Student: How does a binder cover a site where greasy leucines and a phenylalanine lie among histidines and charged groups? That is the problem posed by High cysteine membrane protein group 2, from Entamoeba.

Target: MNFIFGTLLFIVAFASCDNCKSCEDKKCTNCKSGFMMLGDSCVDGNTVLDHCEEFNTDKFGCKKCARGYSPTLHGLCLKCEHLFGPDCLDCDQTRSDKCTQCRNGAIVTREGACIYCRKYFRQCAECDGMTMRCTKCSNGRKPDNGFC

Starting minibinder: NLEKIKEIFKIMFRILKFLIELAKKNDDENSKEAKRLIYQIFDILYRLFYQYAAPMIKKDGNPEILKEMKNYFNEMYQFIDEKLQ

Predicted starting complex, target first:
Amino acid sequence: MNFIFGTLLFIVAFASCDNCKSCEDKKCTNCKSGFMMLGDSCVDGNTVLDHCEEFNTDKFGCKKCARGYSPTLHGLCLKCEHLFGPDCLDCDQTRSDKCTQCRNGAIVTREGACIYCRKYFRQCAECDGMTMRCTKCSNGRKPDNGFC
Amino acid sequence: NLEKIKEIFKIMFRILKFLIELAKKNDDENSKEAKRLIYQIFDILYRLFYQYAAPMIKKDGNPEILKEMKNYFNEMYQFIDEKLQ
Repeated sequence: MNFIFGTLLFIVAFASCDNCKSCEDKKCTNCKSGFMMLGDSCVDGNTVLDHCEEFNTDKFGCKKCARGYSPTLHGLCLKCEHLFGPDCLDCDQTRSDKCTQCRNGAIVTREGACIYCRKYFRQCAECDGMTMRCTKCSNGRKPDNGFC
Repeated sequence: NLEKIKEIFKIMFRILKFLIELAKKNDDENSKEAKRLIYQIFDILYRLFYQYAAPMIKKDGNPEILKEMKNYFNEMYQFIDEKLQ
């Protein structure tokens, strides 16, 4: 009676270029859409990671994550709030770079962080994240050089 | 050698759980940096598994193990998320 190991090795050997777009001598260099590289072969990307809308076909990992997720350095899709802070709702789905959308009441800074004007500046209702200046005071006064 | 790989990852996840407890204990700006570091460590562990362990598992011809490991990593990610809130 052959062990399952021996039988499965035979099946794997037959499938070495399965789901491969460019294959030479059982070594895949580019997978079909929906598949990603794992070693020298292609695997169904949905068996490896979640929240990925487009898999890399020539390397491991995700090319484009679902909304609210971004690809890490190693190609995993993690939530924007875990990558960029708890107030980050959305970020670039193809690059782990900067937060692009913050929770209501917060604004995106130049560095891609989320801040609350009323918490960051004294008595500030509205501020500009690019200049880091208050633009409207909550007490009705005009800002003085970006301060209230 | 699948059993040895599983044992190594159990040890690495025990270390990660310890780091989570340490990060919660230092509840301040250092805690925010520690939380981000924990997710970076999770990313590294995930990649190391699929770089070294998963091809060996595939050669053994049990593709359902890949789905089981994905589910295990998803559970760990949810656990980290819940603990670090």

Tutor: It has to bury nonpolar surface while giving polar groups partners to replace water. The starting design approaches with helices 2 and 3. All structures and outcomes here are computed predictions, untested by experiment.

Student: What happens in the first trial, p.Arg36Asp + p.Tyr77Trp + p.Asp81Glu?

Tutor: Computed binding goes down sharply. On the baseline's helix 3, Tyr77 and Asp81 both engage target Lys79 and His82, while Arg36 on helix 2 only grazes the site. The variant has no reliable placement, so its contacts are unknown and no single change can be blamed.

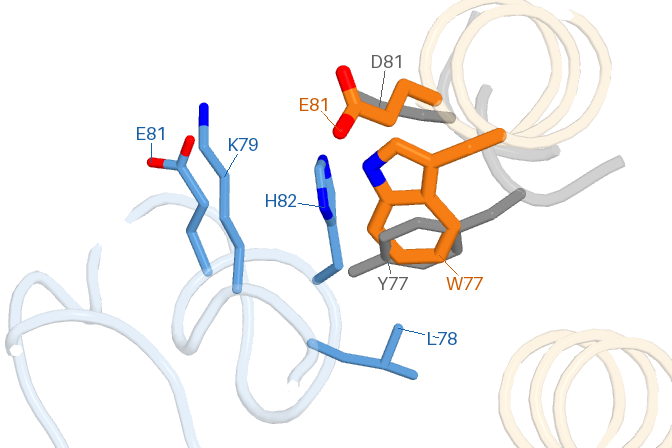
The changes p.Tyr77Trp + p.Asp81Glu by target Lys79 and His82, with old side chains gray, new ones orange and target residues blue. Throughout, dashed lines are the polar contacts of just the one model drawn; the text goes by what most predictions agree on, which may be fewer bonds.

Student: And p.Tyr50Phe + p.Tyr77Trp + p.Asp81Tyr?

Tutor: The modelled interface deteriorates badly, leaving no trustworthy pose. Tyrosine cannot keep binder Asp81's salt bridge to target Lys79, and tryptophan may fit poorly where Tyr77 hydrogen-bonds. The effect of removing binder Tyr50's hydroxyl cannot be separated out.

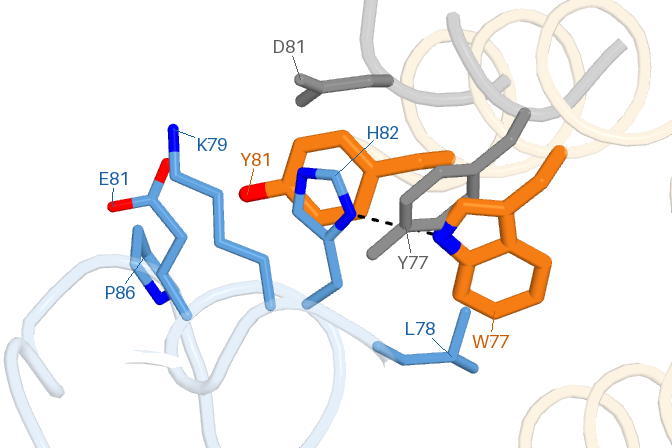
The changes p.Tyr77Trp + p.Asp81Tyr near target Leu78, Lys79 and His82.

Student: What about p.Arg36Glu + p.Asp43Thr + p.Leu66Val?

Tutor: It is predicted to bind far more weakly. Of the binder residues replaced, only Asp43 on helix 2 makes substantial contact, hydrogen-bonding to target Thr72 and His74. Uncharged, branched threonine may fail to reproduce those bonds.

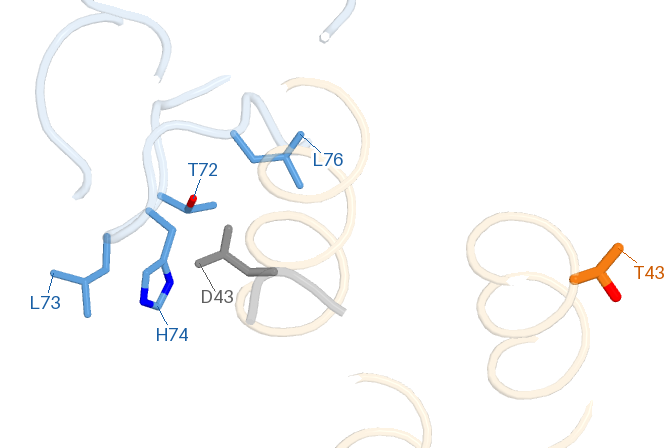
The change p.Asp43Thr, overlaid on the baseline pose, by target Thr72 and His74.

Student: How does p.Arg36Gly + p.Ile44Pro + p.Asp60Glu fare?

Tutor: Computed binding goes down steeply. These binder residues make little or no contact, so lost contacts explain little. Proline and glycine may instead destabilize helix 2.

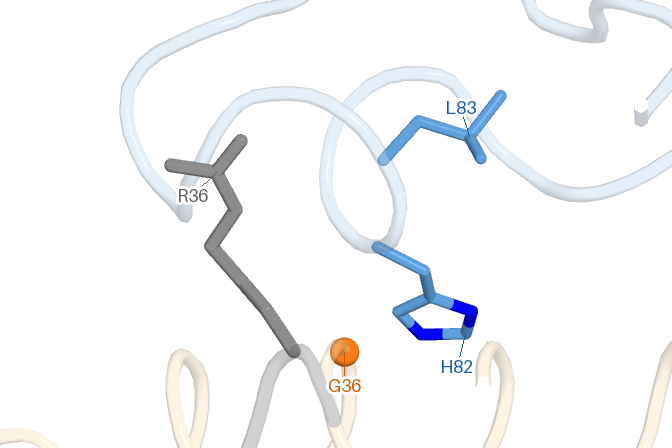
The change p.Arg36Gly beside target His82 and Leu83.

Student: And p.Ile44Val + p.Tyr77Ala?

Tutor: The modelled interface deteriorates severely. Binder Tyr77 rests against target Leu78 and His82, hydrogen-bonding to that histidine and the Lys79 backbone. Alanine lacks both ring and hydroxyl, probably a greater loss than trimming the binder's peripheral Ile44.

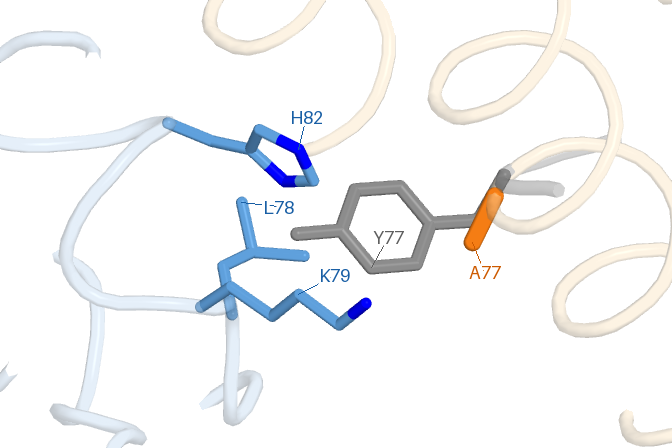
The change p.Tyr77Ala with target Leu78, Lys79 and His82.

Student: What comes of p.Tyr39Glu + p.Lys70Ser?

Tutor: This variant is predicted to bind much more weakly. Binder Lys70, on helix 3, stretches along target Thr47, Val48 and Leu49, bonding to the Asn46 backbone and pairing with Asp50. Serine is probably too short for that, and binder Tyr39's ring against target His82 disappears too.

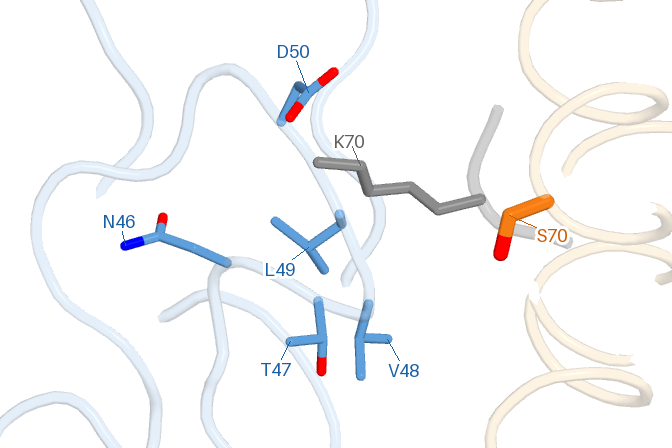
The change p.Lys70Ser, overlaid on the baseline pose, along target Asn46 to Asp50.

Student: And p.Arg47Leu + p.Lys70Phe?

Tutor: Computed binding goes down a long way. Phenylalanine offers bulk but no charge for target Asp50. Binder Arg47, which leans on target His74 from helix 2, is also replaced, so either loss could matter.

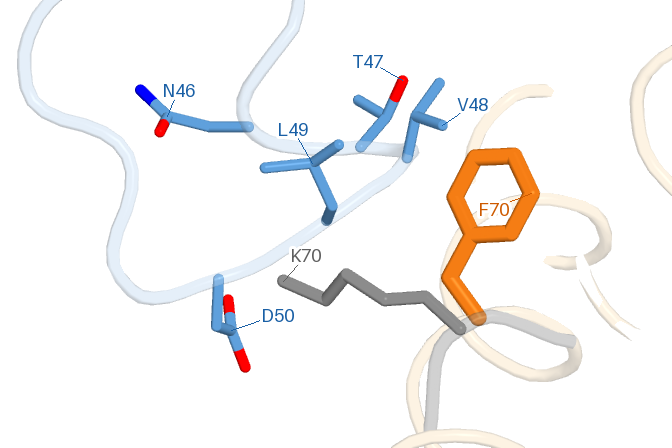
The change p.Lys70Phe, overlaid on the baseline pose, near target Asn46 to Asp50.

Student: What does p.Phe42Leu + p.Tyr46His do?

Tutor: The modelled interface deteriorates greatly. From helix 2, Phe42 covers target Leu76 and Leu78, and binder Tyr46 covers target Phe60 and Leu76. Smaller replacements, one more polar, plausibly leave this greasy patch underfilled.

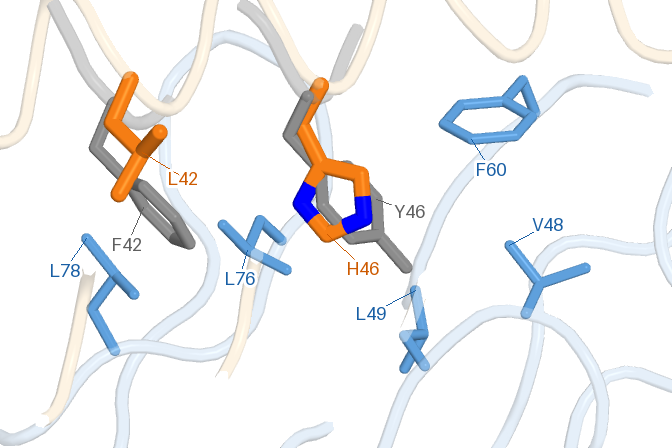
The changes p.Phe42Leu + p.Tyr46His, overlaid on the baseline pose, by target Phe60, Leu76 and Leu78.

Student: How about p.Ile44Gln + p.Tyr50Thr + p.Asn62Met?

Tutor: It is predicted to bind far more weakly. Binder Tyr50, on helix 2, nestles against target Leu38, Val48 and Phe60, which threonine probably cannot span. The other positions contribute little contact, though their changes may still matter.

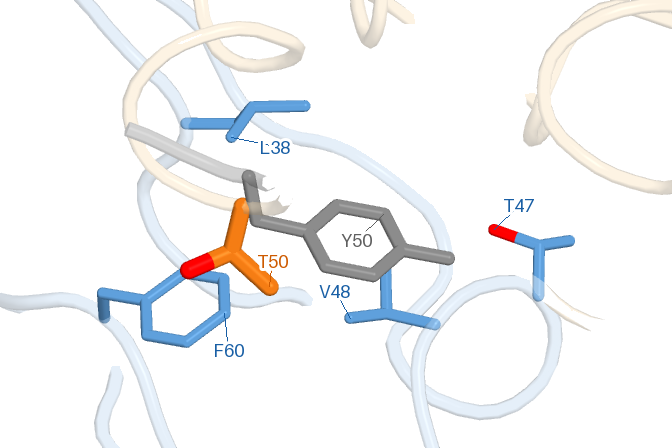
The change p.Tyr50Thr, overlaid on the baseline pose, facing target Leu38, Val48 and Phe60.

Student: And p.Lys59Glu + p.Asn74Glu?

Tutor: Computed binding goes down, though less drastically. Binder Asn74, on helix 3, hydrogen-bonds to target Asp50; glutamate puts a like charge there instead, suggesting repulsion. Binder position 59 has no steady contact either way. Elsewhere, the binder gains packing on target Leu49 and loses it on Val43.

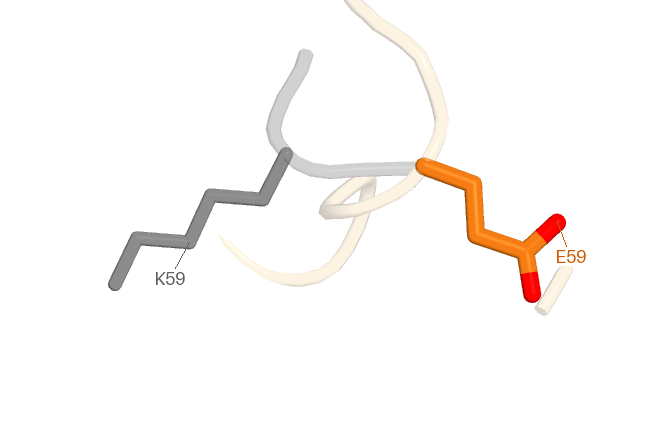
The change p.Lys59Glu, with the old binder overlaid on the new pose and no target residue close enough to draw.

Student: What about p.Arg47Thr + p.Gly61Met + p.Lys70Val?

Tutor: The modelled interface deteriorates sharply. Like serine and phenylalanine, valine cannot form binder Lys70's salt bridge. Shortening binder Arg47 or replacing a flexible loop glycine may also contribute.

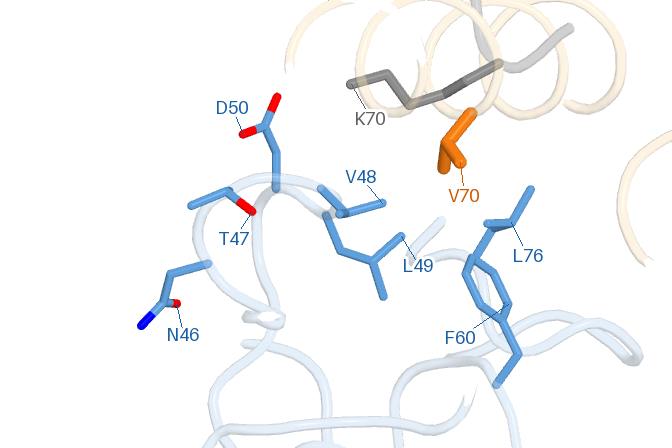
The change p.Lys70Val beside target Asn46 to Asp50.

Student: And p.Gln40Asp + p.Ile44Asp?

Tutor: This design is predicted to bind more tightly, and becomes the baseline. On helix 2, Ile44 only brushes target His74, whereas Asp44 hydrogen-bonds to it. Binder Arg36 and Tyr39 also gain packing on target Leu83 and Leu78, respectively. A carboxylate suits histidine and may explain the gain, but binder Asp40, despite lacking steady contact, could share the credit.

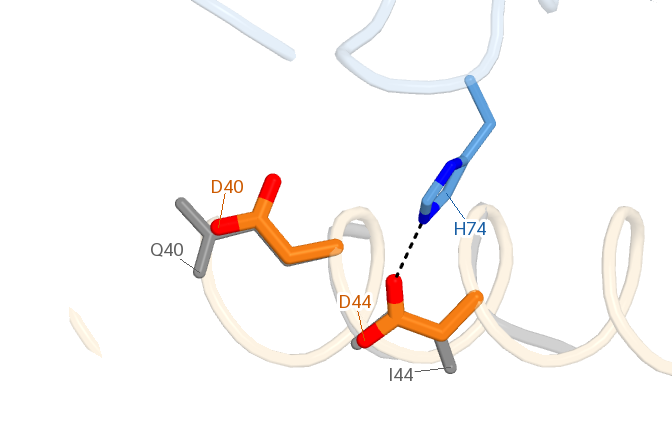
The changes p.Gln40Asp + p.Ile44Asp with target His74.

Student: What follows from p.Ile8Met + p.Glu68Ile + p.Asp81Glu?

Tutor: Computed binding goes up, and all three join the baseline. Binder Glu81 keeps the salt bridge to target Lys79 and stays near the target's own Glu81, but loses the hydrogen bond to His82. Binder Met8 and Ile68 make no lasting contact. Binder Lys58 gains a salt bridge to target Asp40, while some packing on target Leu78 and Asp50 is lost. These mixed shifts do not clearly explain the gain.

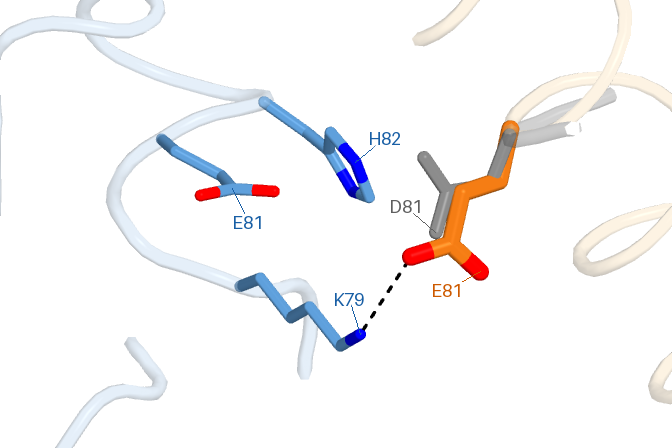
The change p.Asp81Glu near target Lys79, Glu81 and His82.

Student: And p.Arg36Trp + p.Phe42Trp + p.Ala54Asn?

Tutor: The modelled interface deteriorates badly, with no dependable pose. In the baseline, these helix 2 residues touch target Leu83, Leu76 and Leu38, respectively. The tryptophans may crowd the site, and polar asparagine may suit leucine poorly.

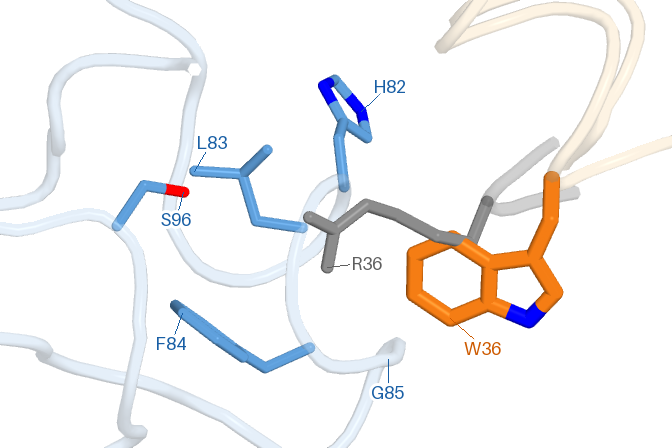
The change p.Arg36Trp, overlaid on the baseline pose, near target His82, Leu83 and Phe84.

Student: How does p.Asp43Ala + p.Arg47Ser + p.Asn74Ala fare?

Tutor: Computed binding goes down heavily. The alanines remove side chains that hydrogen-bond to target Thr72, the Leu73 and His74 backbone, and Asp50. Serine also has less reach toward target His74 than arginine. The losses may add up.

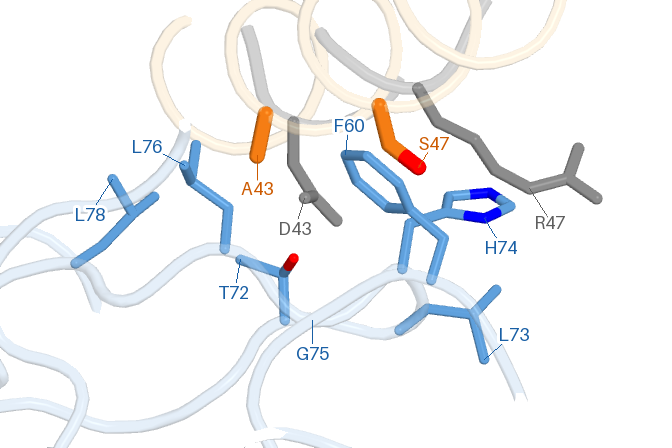
The changes p.Asp43Ala + p.Arg47Ser by target Thr72, Leu73 and His74.

Student: And p.Asp27Gly + p.Asn74Lys + p.Glu81Asp?

Tutor: It is predicted to bind much more weakly, and the contacts do not say why. Binder Asp27 lies in a loop without steady target contact, and Asp81 appears in earlier baselines. Lysine might be expected to attract target Asp50, so perhaps binder Asn74's size and hydrogen-bond geometry matter beyond charge.

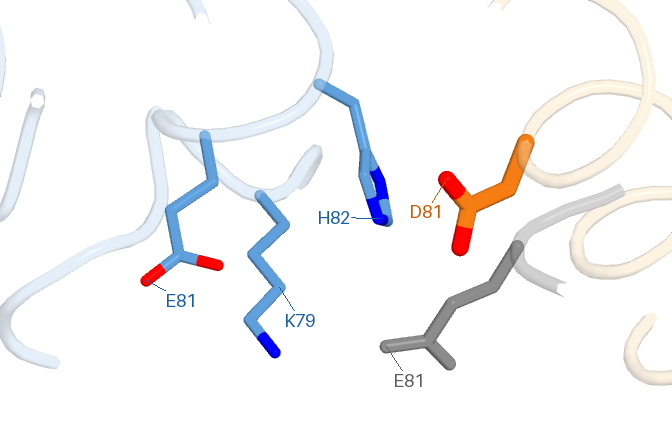
The change p.Glu81Asp beside target Lys79, Glu81 and His82.

Student: Which design comes out best?

Tutor: The predictions favor the one carrying p.Ile8Met + p.Gln40Asp + p.Ile44Asp + p.Glu68Ile + p.Asp81Glu.

Its sequence: NLEKIKEMFKIMFRILKFLIELAKKNDDENSKEAKRLIYDIFDDLYRLFYQYAAPMIKKDGNPEILKIMKNYFNEMYQFIEEKLQ

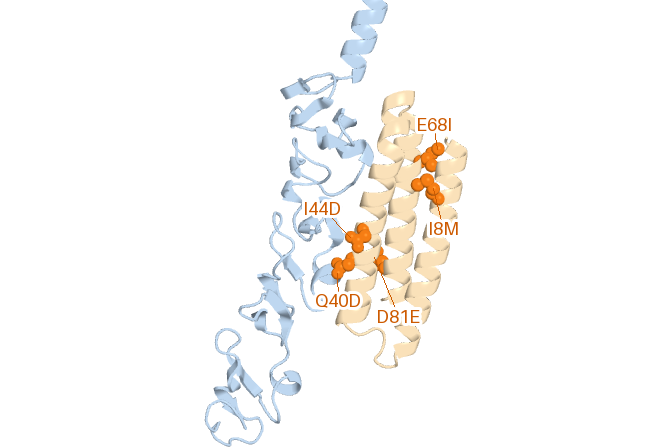
The final complex, with the target pale blue, the binder pale orange and side chains differing from the start as orange spheres.

Student: What does this target want from a binder?

Tutor: Every trial combines changes, so individual preferences are inferences. On helix 2, the predictions favor aromatic Tyr39, Phe42, Tyr46 and Tyr50 over the target's Leu78, Leu76, Phe60 and Leu38. They also favor binder Asp43 and Asp44 as hydrogen-bond partners around target His74, with binder Arg47 lying against it.

On helix 3, they favor long, positive Lys70 and neutral Asn74 facing target Asp50, binder Tyr77 offering ring and hydroxyl to target His82, and an acid at binder position 81 for target Lys79.

They argue against shrinking those aromatics or swapping in tryptophan, stripping out the polar partners, placing an acid beside target Asp50, and putting proline in helix 2.